# Substitutions in an antibody Fv against a Campylobacter KH domain protein

The starting design was an antibody Fv modelled against a KH domain-containing protein from an unclassified Campylobacter.

Target sequence, possibly a single domain: MVKEFIFTYAKTIAANPERLEIFVEEKENNLIDIVIMATKIDAGRLIGKSGKIITAIKTIAVNHKNTQKLNYKITVKTFDE

Starting Fv: VH: QVQLVQSGAEVKKPGSSVKVSCKASGGIFGDLDISWVRQAPGQGLEWMGWISFSDGKANYAQKFQGRVIITADESSNTAYMELNSLKSEDTAVYYCAKLFAYLSARAPGSKPNVISIWGQGTMVTVSS VL: DIVLTQTPLSLPVSLGDQASISCRSSQSVEDSDGYYSLHWYLQKPGQSPKLLIYKALIQASGVPDRFSGSGSGTDFTLKISRVEAEDLGVYFCSQSNSDRRTTFGAGTKLELK

Predicted starting complex, target first:
């Protein structure tokens, strides 16, 4: 659900959408860790100037309909880390 | 808080069966896929199989094919592992564990194969 | 089945040492996504295993930066840049490539000298 929504949004931003991957870790205390794997160029696009794009992605996740209060941490990483 | 809570310890006789439950609770994100892994005392980890709650299909390790039945109840977010024809060498701690939710543009439809959250374990002792 | 061979089986260290644990697979663990489906877990005494590194390279959330994974093909390494007391326990590598069957290495016990 939310992972598909975030993935679709990230594809509209990426120059290389075919290289995107998303991993979702469900952690303690209703924490959801989302790792977006991208090329170096697209990591910059997904973070955006002053973090504005990654903040928008987090806002989408928080405001997506769900019946539980969930906390999100969203990290963008590159393939050659 | 996301947790996997397993049923309590069991003592069984050879030739009998055991059924261990694993209930997922808290905020669940994406499909729920559960793997089962056991650990005999002082030994390493041994994978038994996994199940997807979305289609109810189980996949078994070759060693356990025909002796293990893994099932899921989506309405209660509970997985079950039943091991039949118990022997003393089946004495172990049995773990359930959640697989990552995952999407890939290069491999659409691929299943997650990374174990992330583990249950507390269920000790099963098989003795006469 | 893919066999994972860990070396060493026991690794005595002093706190602050660098530690390095090897995992070798009997065949490639490259998945269709282009990553290696090779993962690392730590099991402390009396506890369930905990994921440290997945897909050979990616730190799980909450894992300290002193843990790193590397490798390709059949040869993989977990490194701990400075061992701390909470790092002691048994480290397992794991894979689930090809036919989606999971196997584990035998484990490496990280212990004080």

Heavy-chain CDR-H3 lay along a target strand, with A101, L103 and A105 making backbone hydrogen bonds to target V24, I22 and L20. Light-chain loops covered target E21, F23, M37 and F79. Numbering is sequential along each chain, rather than following an antibody scheme.

Every structure here, and every gain, loss or tie, was computed rather than measured. Each variant was built on the working design, meaning the best so far, and compared with it.

## Heavy-chain K98L

Predicted binding dropped with K98L. The CDR-H3 lysine had only grazed target E26, and the leucine could not be placed reliably. Positive charge may help near that glutamate, but the structural explanation remained uncertain.

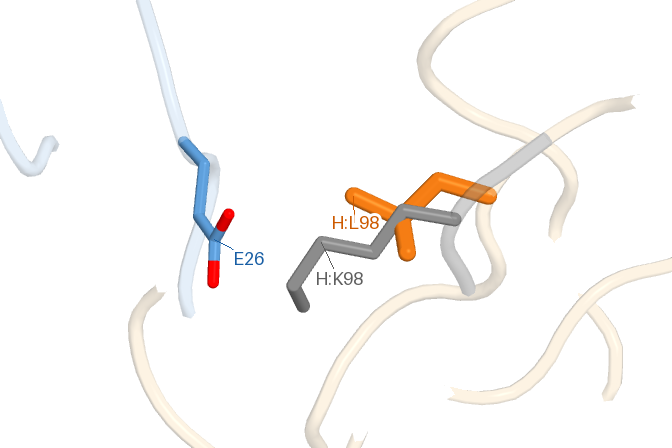
Heavy-chain K98L near target E26, with the old side chain gray, the new one orange and target residues blue. These views use one predicted model apiece and draw its polar contacts as dashes; the text counts only contacts that most of the models share.

## Light-chain D33N

D33N was predicted to outperform the working design and replaced it. The CDR-L1 aspartate had pressed against target E21, acid against acid. Asparagine, similar in size but neutral, hydrogen-bonded to E21 and made a backbone hydrogen bond with target R19. Light-chain K55 also gained a salt bridge to E21. Trading repulsion for hydrogen bonding probably explained the gain.

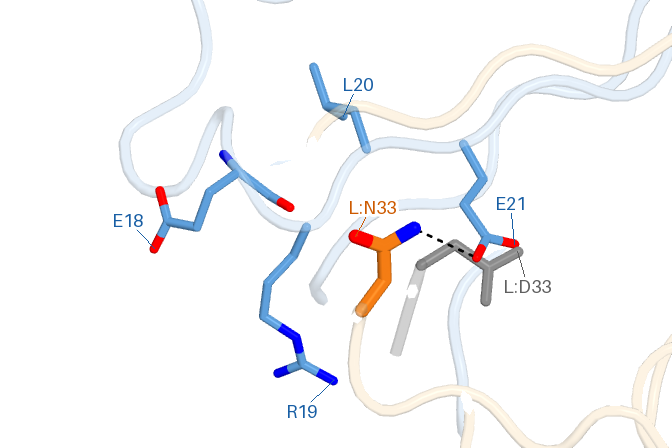
Light-chain D33N near target R19 and E21, with the old binder overlaid on the new pose.

## Heavy-chain F100L + A101S + light-chain N33D

Modelling F100L + A101S + N33D suggested essentially unchanged binding, so the working design stayed. Heavy-chain L100 kept contact with target E25 but lost F23, while S101 kept the backbone bond to V24 and added packing against K3 and V24. Light-chain D33 brought back the repulsion with E21. The heavy-chain pair may have offset that cost.

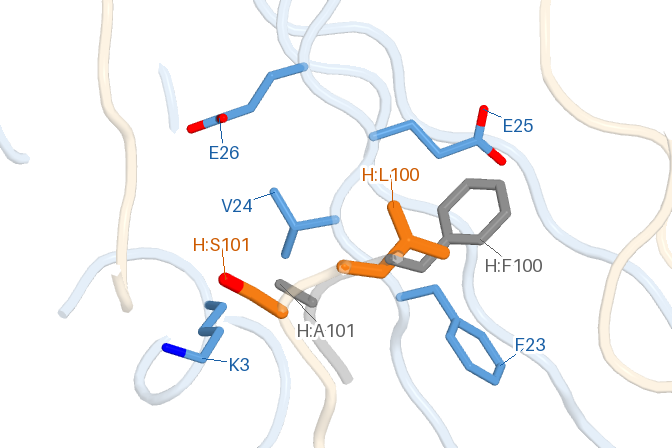
Heavy-chain F100L + A101S near target K3, F23, V24 and E25.

## Heavy-chain Y102V + light-chain D31Y + G34Q

The computed effect of Y102V + D31Y + G34Q on binding was negative. Heavy-chain V102 still touched target F23 but lost the tyrosine's packing and hydrogen bond with E21. Light-chain Y31 picked up a bond to E21 as N33 lost its own, and Q34 stayed peripheral, like the glycine. Disrupted bonding around E21 was a plausible cause, though no single substitution could be blamed.

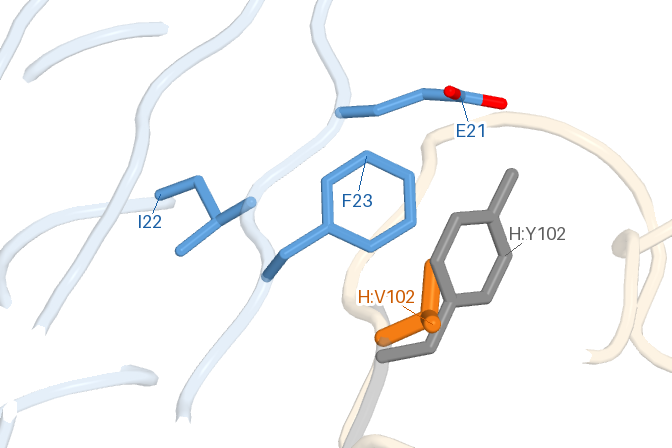
Heavy-chain Y102V near target E21, I22 and F23.

## Light-chain Y35F

Predicted binding fell with Y35F. Phenylalanine still rested on target E21, M37 and F79, but lost contact with A38 and, lacking the hydroxyl, the hydrogen bond to the R19 backbone. The light-chain K55 salt bridge also disappeared. The smaller side chain apparently offered too little in return.

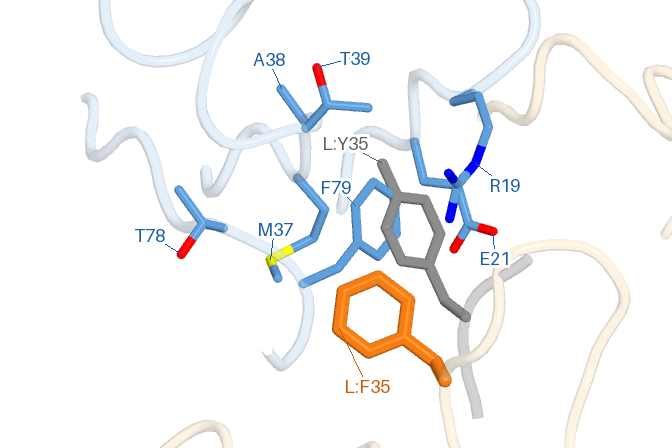
Light-chain Y35F near target R19, E21, M37 and F79.

## Light-chain D31Q

D31Q underperformed the working design in the predictions. The aspartate had sat near the like-charged target E21, so neutralizing it might have been expected to help. However, glutamine made no lasting contact, and light-chain N33 and Y35 both lost hydrogen bonds to target R19. The aspartate may have helped shape CDR-L1.

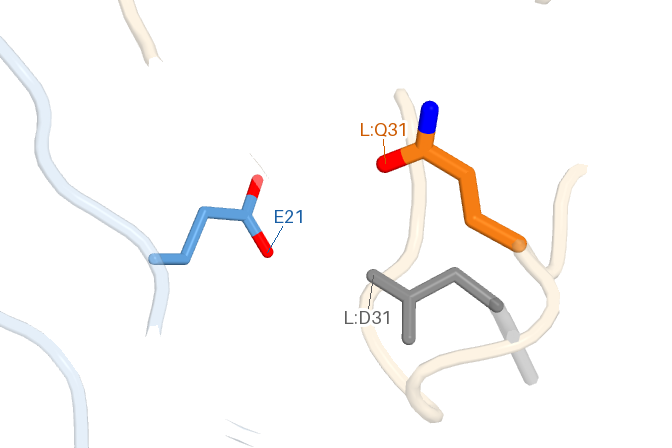
Light-chain D31Q near target E21.

## Light-chain Y35W

Modelling Y35W suggested about the same binding, and tyrosine was retained. Tryptophan gave up the bond to target R19 and the packing on E21 and A38, but kept M37 and F79 and reached T78. That hydrogen bond therefore seemed replaceable, perhaps by a larger ring than phenylalanine offered.

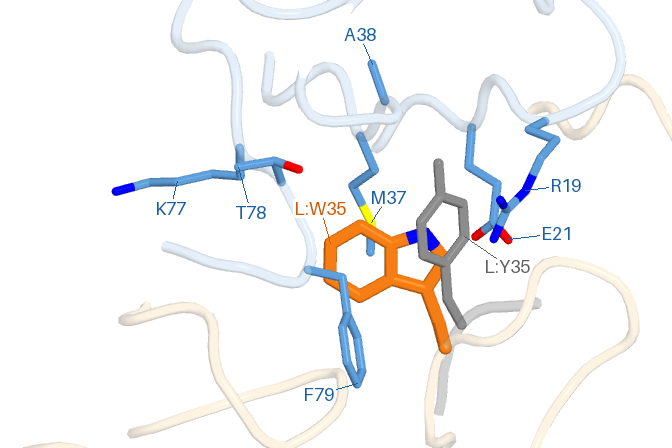
Light-chain Y35W near target R19, M37, T78 and F79.

## Heavy-chain D31N

The computed effect of D31N was flat, and it was not kept. This CDR-H1 aspartate had formed a salt bridge with target K3, whereas asparagine made no stable contact. The bridge seemed to add little, as often happens when water competes for both charges.

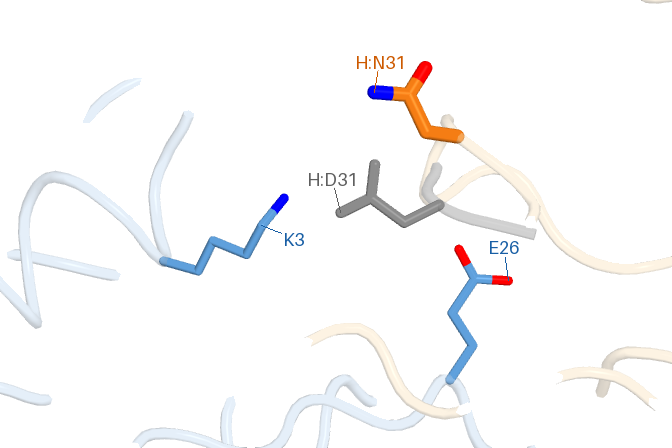
Heavy-chain D31N near target K3 and E26.

## Heavy-chain L103M + light-chain D31R

Predicted binding dropped sharply with L103M + D31R. Heavy-chain M103 reproduced the leucine's contacts with target K3, E4, F7 and I22. Light-chain R31 formed no lasting pair with E21, and Y35 lost its bond to R19. This echoed D31Q, but the contacts did not explain the size of the loss, and methionine could not be cleared.

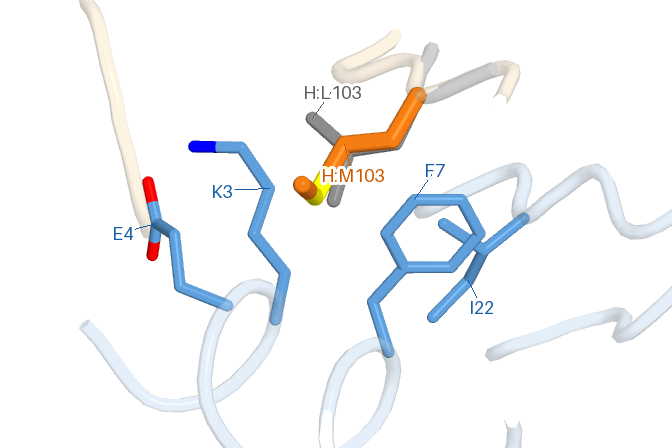
Heavy-chain L103M near target K3, E4, F7 and I22.

## Heavy-chain G26Y

G26Y was predicted to match the working design and was set aside. Tyrosine reached target E26 from a CDR-H1 position where glycine had made no steady contact. A ring against a charged side chain apparently bought little here.

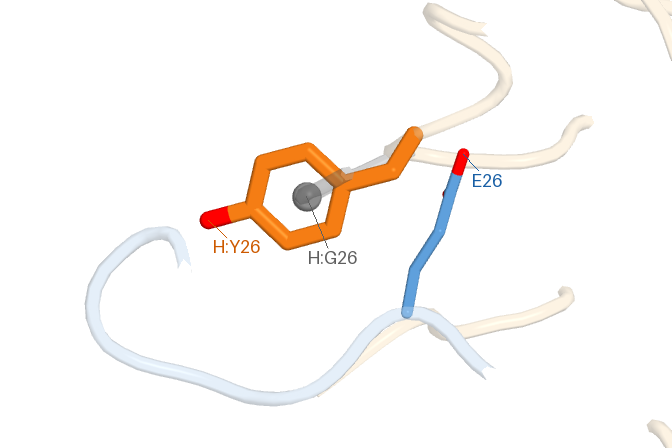
Heavy-chain G26Y near target E26, with the old binder overlaid on the new pose.

## Heavy-chain F100L + A101E

Modelling F100L + A101E suggested better binding, and this became the working design. Leucine covered target F23 and E25, as phenylalanine had. Glutamate kept the backbone bond to V24, packed against it and added a salt bridge to K3. Light-chain Y54 also gained a hydrogen bond to E25, while heavy-chain A105 lost its bond to L20. The new charge pair was a reasonable explanation, but neither substitution was tested alone.

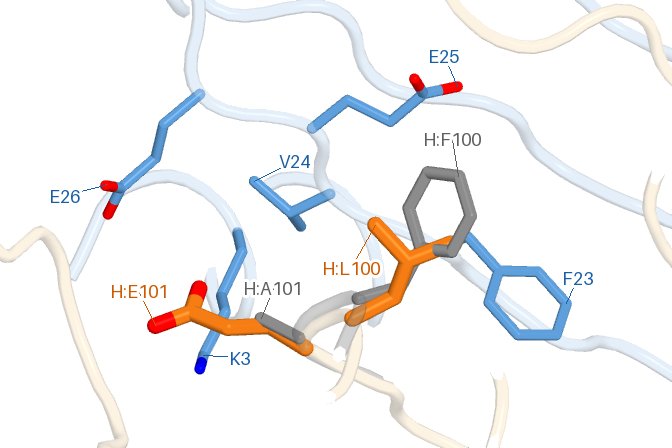
Heavy-chain F100L + A101E near target K3, F23, V24 and E25.

## Heavy-chain L103V + S116Y + light-chain A60V

The computed effect of L103V + S116Y + A60V was positive, and all three were carried forward. Heavy-chain V103 lost target E4 but packed against K3, F7 and I22, keeping its backbone bond. Valine generally suits such strand pairing. Heavy-chain Y116 lay against E25 and hydrogen-bonded to the E26 backbone, where serine had made no stable contact. Light-chain V60 remained marginal, like the alanine, and heavy-chain R106 gained a salt bridge to E21. The credit could not be divided among the three.

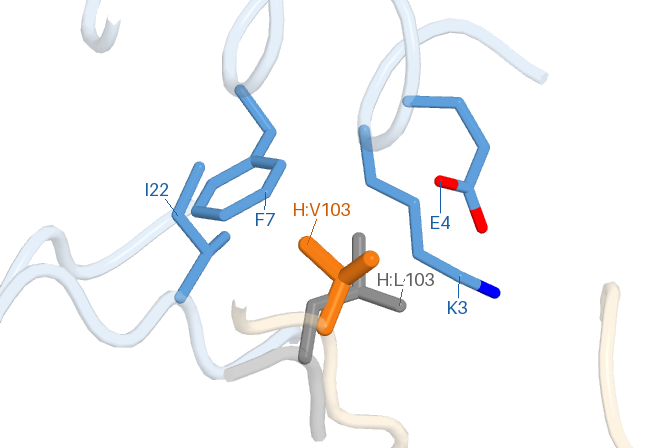
Heavy-chain L103V near target K3, E4, F7 and I22.

## Heavy-chain L100Y + light-chain K55M + V60K

Predicted binding fell steeply with L100Y + K55M + V60K. Heavy-chain Y100 added contact with target V24 and a hydrogen bond to E25, and light-chain K60 formed a salt bridge to E25. However, light-chain Y54 lost its hold on E25, and M55 kept the packing on F23 and M37 without the bridge to E21. Crowding at E25, the missing charge at E21, or both may have been responsible.

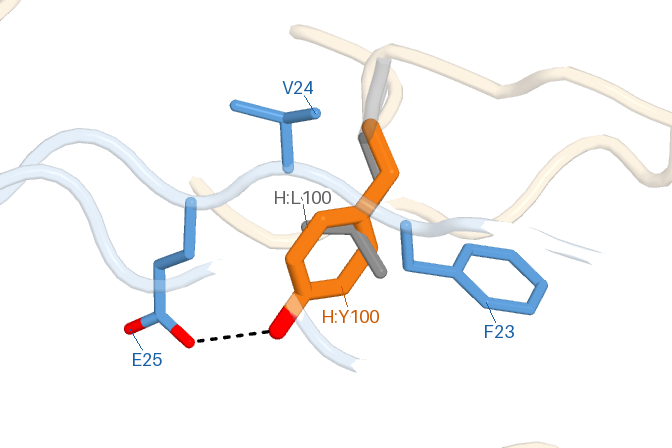
Heavy-chain L100Y near target F23, V24 and E25.

## Heavy-chain F29H + light-chain S61G

F29H + S61G roughly tied the working design in the predictions and was not adopted. Heavy-chain F29 had by then only brushed target E26, whereas histidine touched L70 and hydrogen-bonded to Q68. Light-chain G61 kept the backbone bonds to E25 and K27 but lost the serine's hydrogen bond to target D33. The effects may have cancelled, or both been small.

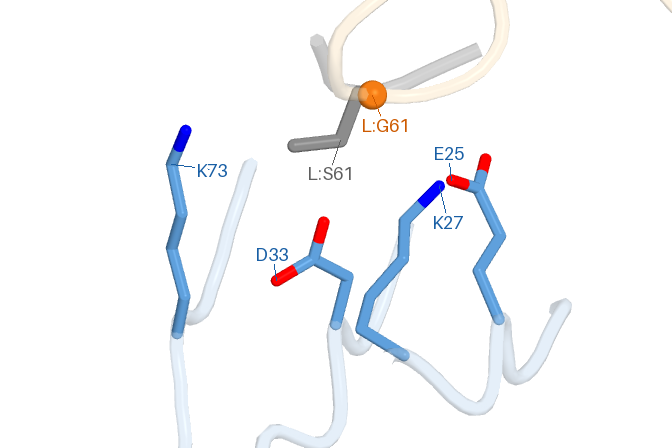
Light-chain S61G near target E25, K27 and D33.

## Light-chain Q59R

Modelling Q59R suggested unchanged binding, so glutamine stayed. Both CDR-L2 side chains only skimmed target E25, and the added charge formed no salt bridge.

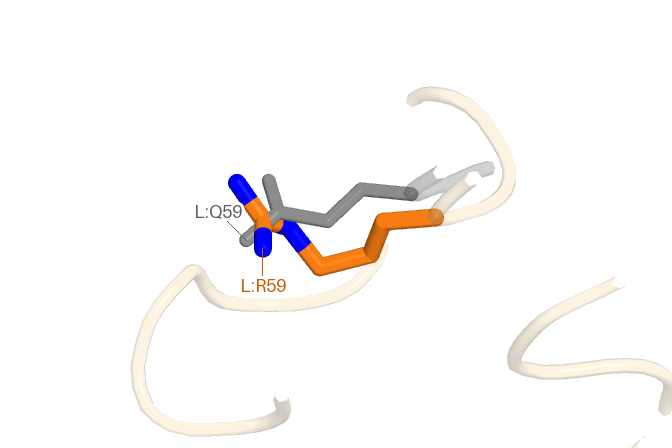
Light-chain Q59R, with no target residue close enough to draw.

## The final design

The best design combined heavy-chain F100L + A101E + L103V + S116Y with light-chain D33N + A60V. It was predicted to bind far better than the start, with a confidently modelled interface.

Final Fv: VH: QVQLVQSGAEVKKPGSSVKVSCKASGGIFGDLDISWVRQAPGQGLEWMGWISFSDGKANYAQKFQGRVIITADESSNTAYMELNSLKSEDTAVYYCAKLLEYVSARAPGSKPNVIYIWGQGTMVTVSS VL: DIVLTQTPLSLPVSLGDQASISCRSSQSVEDSNGYYSLHWYLQKPGQSPKLLIYKALIQVSGVPDRFSGSGSGTDFTLKISRVEAEDLGVYFCSQSNSDRRTTFGAGTKLELK

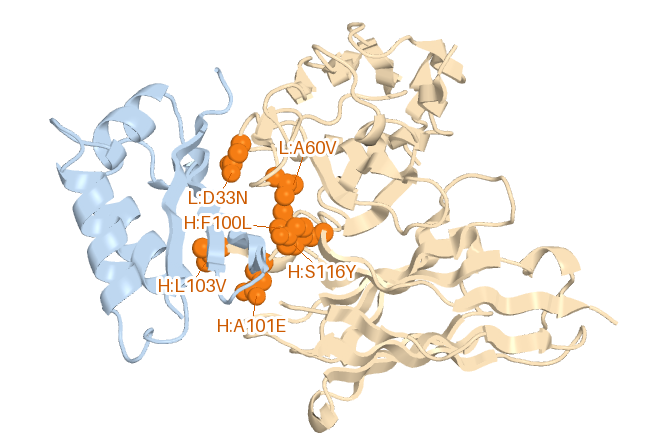
The final complex, with the target pale blue, the binder pale orange and side chains that differ from the start as orange spheres.

## What this target wants

The predictions favored a CDR-H3 paired backbone to backbone with target I22 and V24. Around that pairing, the best design had an acid at heavy-chain 101 for target K3 and a compact hydrophobe at 103 for F7 and I22. Heavy-chain L100 and Y116 and light-chain Y54 covered the F23 to E26 stretch. These choices were supported as a set rather than individually.

At target E21, the models favored hydrogen-bond donors and positive charge: light-chain N33 and K55, and heavy-chain Y102 and R106. Asparagine over aspartate at light-chain 33 was the only isolated gain. Light-chain 35 did best with tyrosine or tryptophan against target M37 and F79, and heavy-chain 98 with lysine rather than leucine near E26.

The predictions argued against replacing light-chain D31 despite its charge, and against adding partners for target E25 while removing the light-chain K55 bridge. Extra peripheral contacts brought no predicted benefit.